Biochemist: The target is a MaoC/PaaZ C-terminal domain-containing protein from Actinomycetes: MRSGELHPLGPVAMTESEIRAFAEQWDPLPIHVGDGGPFGGVIASGLHTFAVFQRLAVDAAYSSWAVVAGRAIREMVLPRPVFPGDVLTGWVRINRAAPPRNGMVQLEVEGRLANQHNEPVLTLLIASYVQTRAAFDHSVE

The starting nanobody, numbered sequentially along its chain, is: QVQLVESGGGLVQAGGSLRLSCAASGSISSKYAAGWYRQAPGKQRELVAAINNADIIYYADSVKGRFTLSRDNAKNTVYLQMNSLKPEDTAVYYCNVIDNEEYWGQGTQVTVSS

This is the structural model for those sequences.
């Protein structure tokens, strides 16, 4: 596996209205949509934190790859809650396996988001498949 | 190998100004992200201002309108102009840079007396 470069992510603010809206649609647990949970208010769904990572990673790094399919989230750790008003920064690193085969490359994606105190709120390890640019351009013809 | 050198800290009276600099030595990407964090004794480190690799700038609410982040890519240097300083701005300020790797400076002390 070849280690790639870091691609910086964020900063992005996590507003209370966004947290509630996401949770009402996708993860309506009381701690994500209600008031007064064990954290003194709502916290973001872990799915929301991952979705924010994915959007940032697409913009920062994935747009240069013809992504075919995700294969696995091998590890997703949510070490700390994300609270309304938190500002997330981080990075994504794309490691590639051995030379392309049949126009496809296996990638290992490492990801990290941290809050405004530089405390981790998300760490990720994802396996994915992409086409090389030559194979993609040919297949779309 | 990249090293970050912060400078420009010191002692200043409330209402005064300081300009922090963070110079990156060595080879860094022309499209890097950078920011300043600060940490006062007994408090958590906090993000003060950041600029991403597309020149979008963020400021913490506590410093908006008083602090200005800028970048000189020819010198690989990031600046934080701090105006209208308050005693609560007293902290060690750390520079952070992300390009191919993540780098942190050793910190520079800013002390604002009342």
């Amino acid at each position: 596996m070849r280690s790639g470069e870091l691609h910086p992510l964020g900063p992005v603010a996590m507003t209370e209205s966004e947290i509630r809206a996401f949770a009402e649609q996708w993860d309506p647990l009381p701690i994500h949509v209600g008031d007064g949970g064990p954290f003194g208010g709502v916290i973001a769904s872990g799915l929301h934190t991952f979705a924010v990572f994915q959007r940032l990673a697409v913009d920062a790094a994935y747009s240069s790859w013809a992504v075919v399919a995700g294969r696995a989230i091998r590890e997703m750790v949510l070490p700390r809650p994300v609270f309304p008003g938190d500002v997330l920064t981080g990075w994504v690193r794309i490691n590639r396996a051995a030379p392309p085969r049949n126009g496809m490359v296996q990638l290992e994606v490492e990801g990290r988001l941290a809050n405004q105190h530089n405390e981790p709120v998300l760490t990720l390890l994802i396996a994915s498949y992409v086409q090389t640019r030559a194979a993609f351009d040919h297949s779309v013809e | 190998q990249v090293q970050l050198v912060e400078s420009g800290g010191g002692l200043v009276q409330a209402g005064g100004s300081l300009r922090l600099s963070c110079a990156a030595s060595g080879s860094i990407s022309s499209k890097y992200a950078a920011g300043w964090y600060r940490q006062a004794p007994g408090k958590q480190r906090e993000l003060v201002a950041a600029i991403n690799n597309a020149d979008i700038i963020y400021y913490a609410d506590s410093v908006k309108g008083r602090f200005t982040l800028s970048r000189d890519n020819a010198k690989n240097t990031v600046y934080l102009q701090m105006n209208s300083l308050k005693p609560e701005d007293t902290a060690v300020y750390y520079c952070n840079v992300i390009d191919n790797e993540e780098y942190w400076g050793q910190g520079t002390q800013v002390t604002v007396s009342s």

Structural biologist: Every structure and change in binding here is predicted rather than measured.

Biochemist: Does the binder edit I98W leave predicted binding intact?

Structural biologist: No, it impairs it severely. In CDR3, I98 rests against the target's L6 and P8, whereas the mutant has no reliable bound arrangement. Tryptophan may be too bulky here.

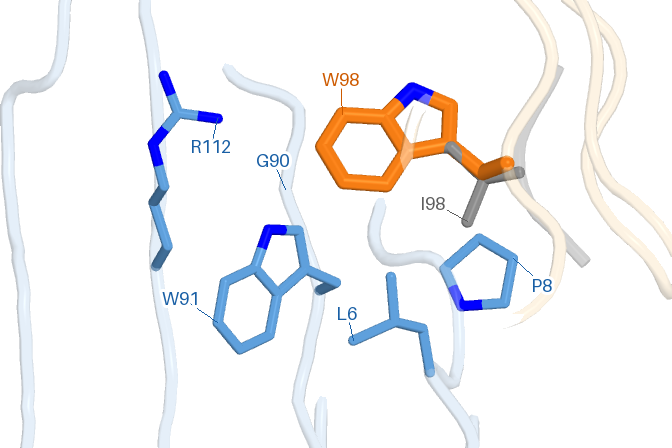
I98W near target L6, P8 and W91, with the old side chain gray, the new one orange and target residues blue. The close-ups each come from a single predicted structure, whose polar contacts are dashed; the text follows the consensus of the predictions, so the two can differ.

Biochemist: Is the effect of N53T on predicted affinity positive, negative, or null?

Structural biologist: Positive. In CDR2, N53 only grazes the target's P8, while threonine packs against it, perhaps because its methyl group suits the nonpolar proline ring. This becomes the best design so far.

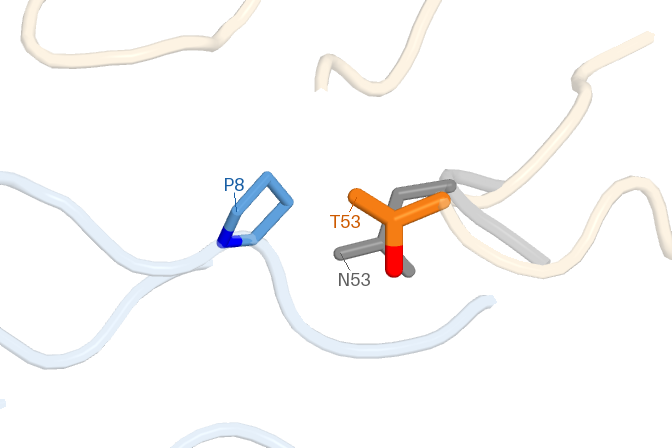
N53T beside target P8.

Biochemist: Building on that, how does predicted affinity change with E102H?

Structural biologist: It falls sharply. E102 in CDR3 only brushes the target's L6, W91 and R112, yet histidine leaves no dependable pose. Losing negative charge near R112 might matter, but such light contacts explain little.

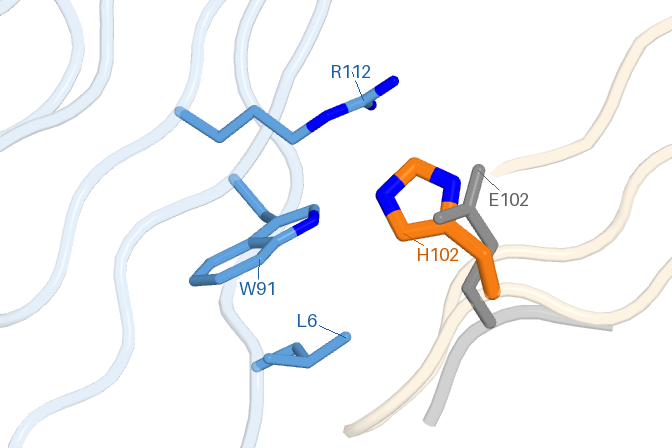
E102H, laid onto the earlier design's pose, with target L6, W91 and R112.

Biochemist: Categorise A50R: affinity-enhancing, affinity-reducing, or affinity-neutral.

Structural biologist: Strongly affinity-reducing, by prediction. The small A50 in CDR2 sits against the target's P11; arginine merely skims P11 and T89. A long, charged chain probably cannot reproduce that close nonpolar fit.

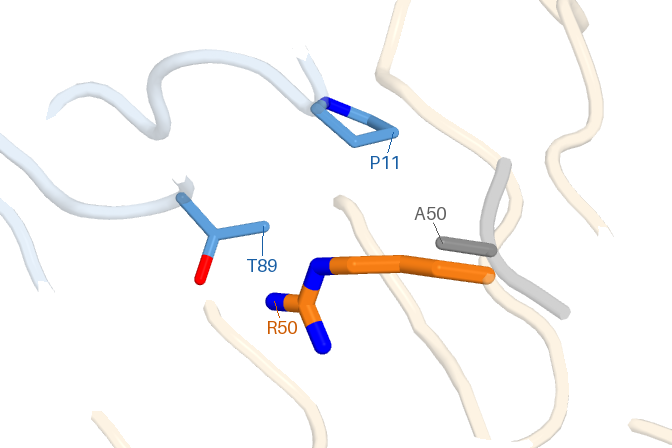
A50R with target P11 and T89.

Biochemist: Does predicted binding survive Y58R?

Structural biologist: It suffers badly. Y58 in CDR2 lies against the target's P11 and V87. Arginine keeps both contacts and adds the target's A13, so lost contacts aren't the explanation. Its charge may be unwelcome on this hydrophobic patch.

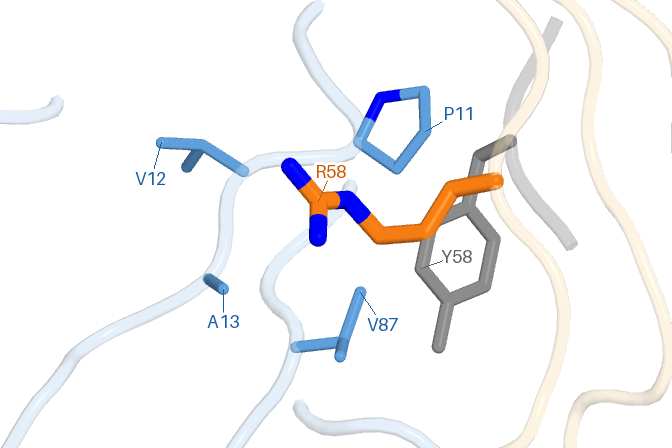
Y58R with target P11, V12, A13 and V87.

Biochemist: Is the computed effect of A33L on affinity positive, negative, or null?

Structural biologist: Positive. Both residues at this CDR1 position contact the target's P8, but with leucine, the binder's I98 also reaches the target's W91. The larger aliphatic chain may tighten the surrounding packing. A33L joins N53T in the best design so far.

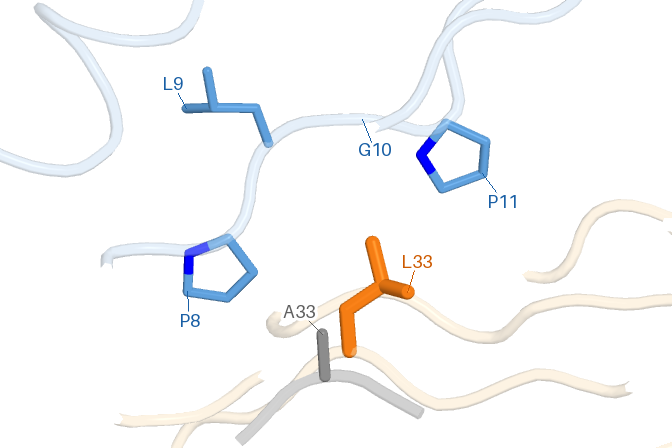
A33L with target P8, L9, G10 and P11.

Biochemist: Describe the change in predicted affinity from I98M.

Structural biologist: It falls. Methionine meets the same target residues as isoleucine, L6, P8 and W91, so the contacts don't say why. The stiffer, branched isoleucine may simply fit better.

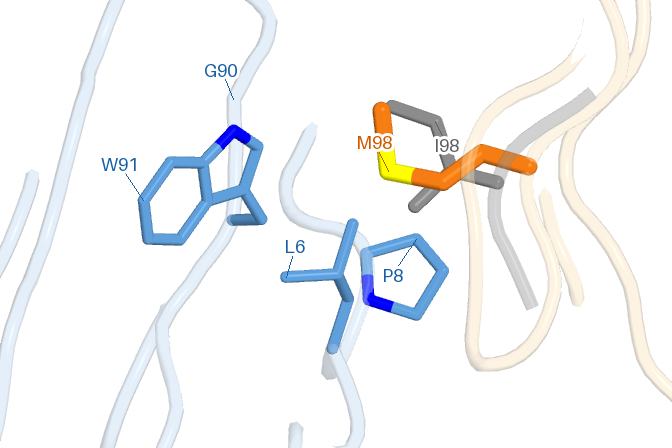
I98M with target L6, P8, G90 and W91.

Biochemist: How would you categorise Y32D?

Structural biologist: As markedly affinity-reducing in the prediction. Y32 in CDR1 has no consistent target contact, and aspartate scarcely reaches the target's P8. That leaves the loss unexplained, though tyrosine might support the binder's own loop structure.

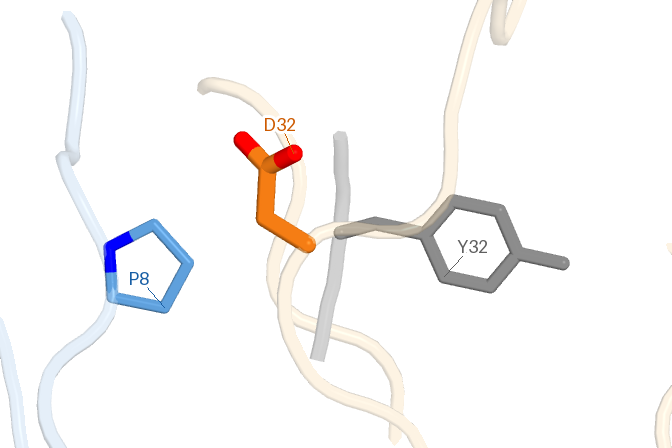
Y32D near target P8.

Biochemist: Does Y58G leave modelled binding intact?

Structural biologist: No, it greatly impairs it. Tyrosine's packing against the target's P11 and V87 gives way to an uncertain pose. Glycine offers no side chain to that patch and may also loosen the backbone.

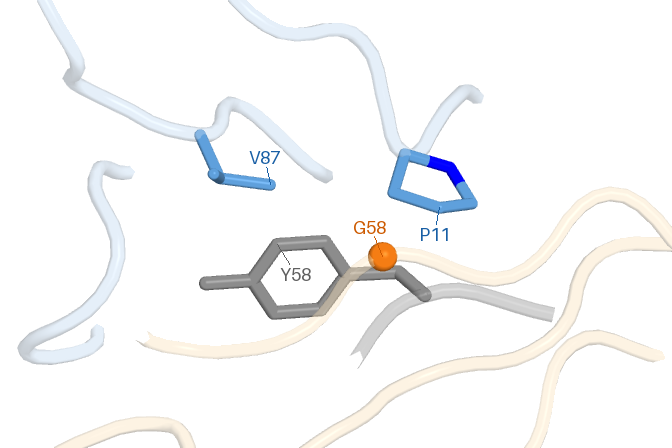
Y58G with target P11 and V87.

Biochemist: Is D99I positive, negative, or null for predicted affinity?

Structural biologist: Negative. D99 in CDR3 lightly touches the target's L6, H7 and P8; isoleucine retains only a glancing contact with L6. A branched hydrophobic residue may suit this loop poorly, although these faint contacts are weak evidence.

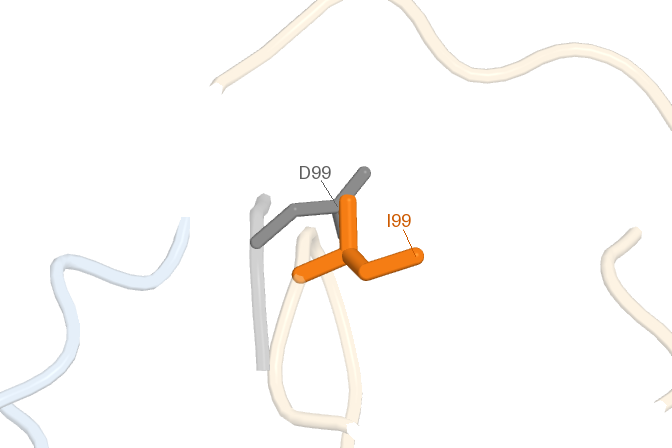
Close-up of D99I, with no target residue near enough to draw.

Biochemist: What happens to predicted affinity with Y58A?

Structural biologist: It holds roughly steady. Alanine still contacts the target's P11 and V87. Meanwhile, binder L33 and L47 gain packing against target T89 and V87, respectively, and binder N52 hydrogen-bonds to the backbone of target G10. Those gains may offset the missing ring, with alanine supplying an uncharged side chain, unlike glycine or arginine. The best design so far keeps Y58.

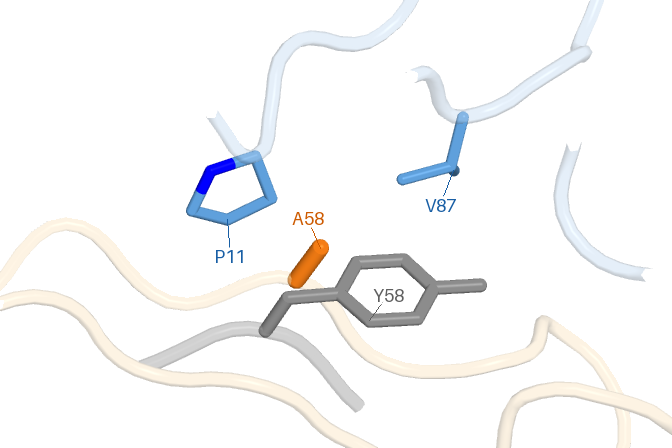
Y58A with target P11 and V87.

Biochemist: Does L33H count as affinity-enhancing, affinity-reducing, or affinity-neutral?

Structural biologist: Affinity-reducing, as modelled. Histidine preserves the contact with the target's P8, but the binder's I98 loses the target's W91, the contact that arrived with leucine. A flat, polar ring seems less able to support this hydrophobic cluster.

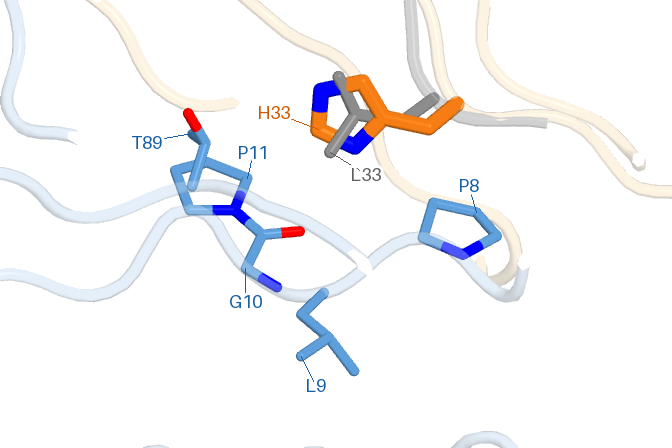
L33H with target P8, G10, P11 and T89.

Biochemist: Is binding expected to stay intact with I98Y?

Structural biologist: No, a large loss is predicted. Isoleucine nestles against the target's L6, P8 and W91, while the tyrosine mutant cannot be placed with confidence. As with tryptophan, a rigid ring probably fits poorly.

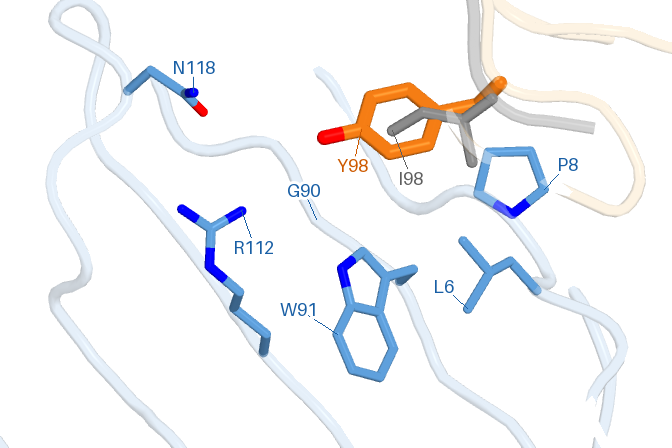
I98Y with target L6, P8, W91 and R112.

Biochemist: Is the predicted effect of I98H positive, negative, or null?

Structural biologist: Strongly negative. Packing against the target's L6, P8 and W91 again gives way to an unreliable pose. Even this smaller ring fares badly, suggesting that shape and aliphatic character matter alongside size.

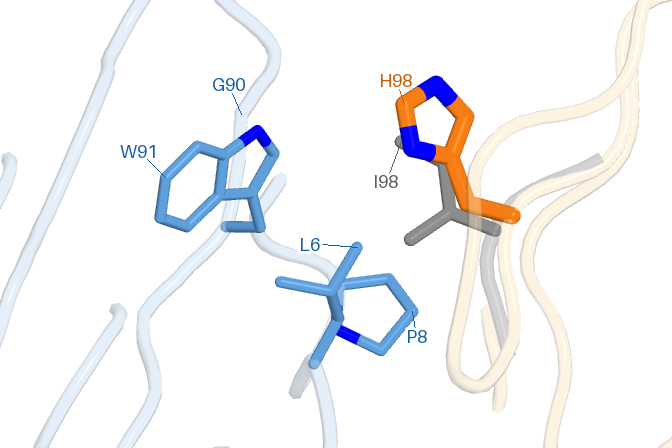
I98H with target L6, P8, G90 and W91.

Biochemist: Describe how predicted affinity responds to E102F.

Structural biologist: It drops steeply. Glutamate makes only marginal contact with the target's L6 and W91, and phenylalanine yields no convincing complex. Both replacements here remove a negative charge and add a ring, so either change could be responsible.

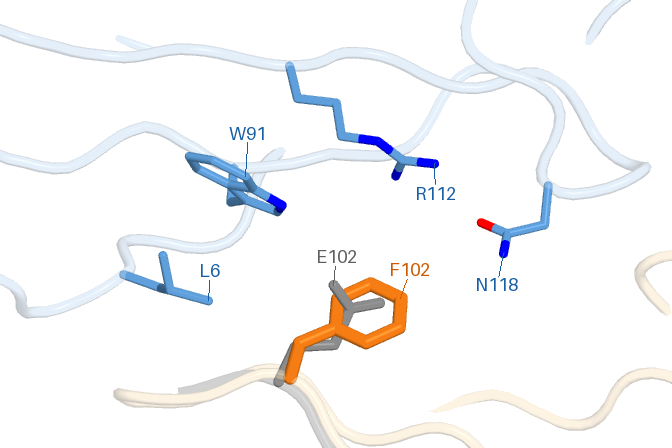
E102F with target L6, W91, R112 and N118.

Biochemist: Which category does D99S fall into?

Structural biologist: Affinity-enhancing, by prediction. Serine brushes the target's L6 and H7, dropping aspartate's faint contact with P8. Elsewhere, binder I98 gains packing against target G90, and binder E101 forms a salt bridge with target R93. Since isoleucine also removed the charge and fared worse, serine's small, polar side chain may be what lets CDR3 settle. D99S enters the best design so far.

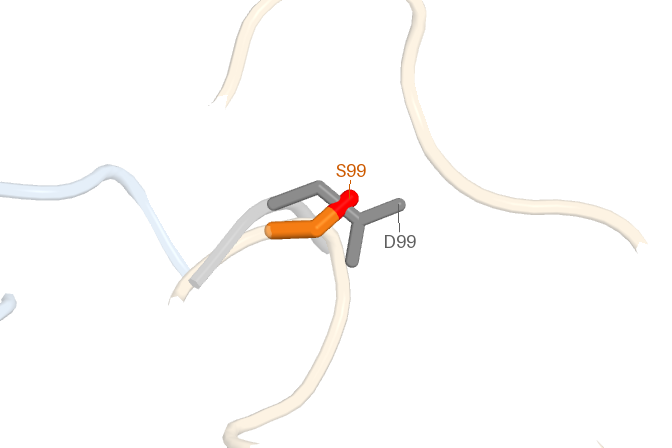
Close-up of D99S, with no target residue near enough to draw.

Biochemist: Does N52P leave predicted binding intact?

Structural biologist: Yes, essentially untouched. N52 in CDR2 grazes the target's G10 and P11. Proline packs against P11, but the salt bridge between binder E101 and target R93 disappears. The changes may cancel, and the edit isn't carried forward.

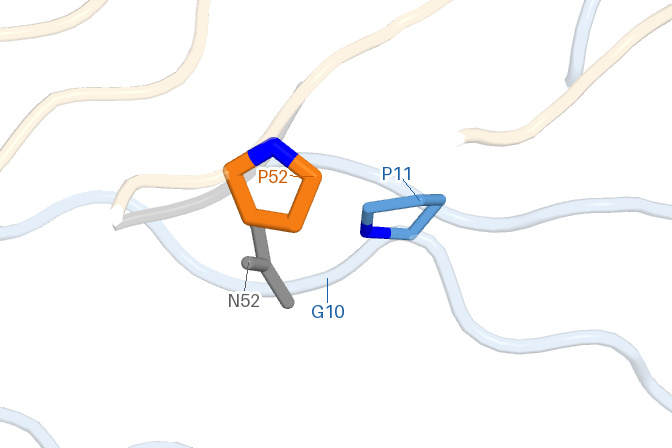
N52P with target G10 and P11.

Biochemist: Which design is best overall?

Structural biologist: N53T+A33L+D99S, which has a confidently modelled interface and is predicted to bind far better than the start: QVQLVESGGGLVQAGGSLRLSCAASGSISSKYLAGWYRQAPGKQRELVAAINTADIIYYADSVKGRFTLSRDNAKNTVYLQMNSLKPEDTAVYYCNVISNEEYWGQGTQVTVSS

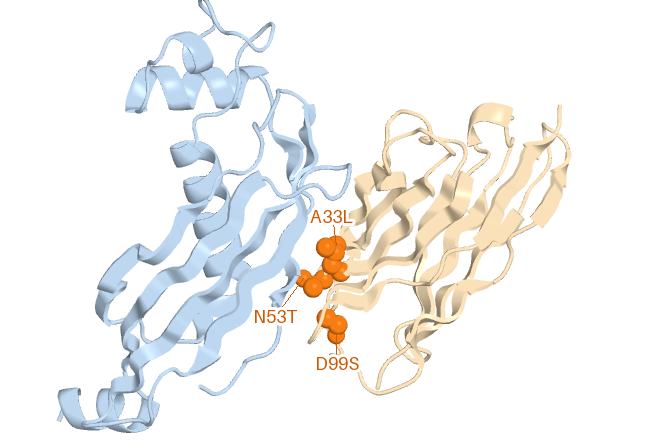
The final complex, with the target pale blue, the binder pale orange and the side chains changed by N53T+A33L+D99S as orange spheres.

Biochemist: What does this target want from a binder?

Structural biologist: The predictions favor aliphatic packing around the target's P8. The binder's L33 covers target P8 and T89, while its I98 covers target L6, P8, G90 and W91. Beside the target's P11, they favor alanine over arginine at binder position 50, and tyrosine or alanine at 58. Threonine is preferred at 53, although its P8 contact isn't prominent in the final complex.

In CDR3, they favor a small, polar serine at 99. The binder's N100 rests against target E5 and shares a backbone hydrogen bond with target L6, while its acidic E101 pairs with target R93.

The framework holds another target loop. Binder Y37 and W104 contact target N118, binder Q44 meets target H117 and hydrogen-bonds to E119, and binder R45 and L47 make backbone hydrogen bonds to target H117 and Q116, respectively. These positions, like 100 and 101, are unedited, so their preferences remain untested.

In the binder, the predictions argue against rings or methionine at 98, arginine at 50 or 58, glycine at 58, histidine at 33 and isoleucine at 99. They also favor keeping Y32 and E102, even though neither makes much contact with the target.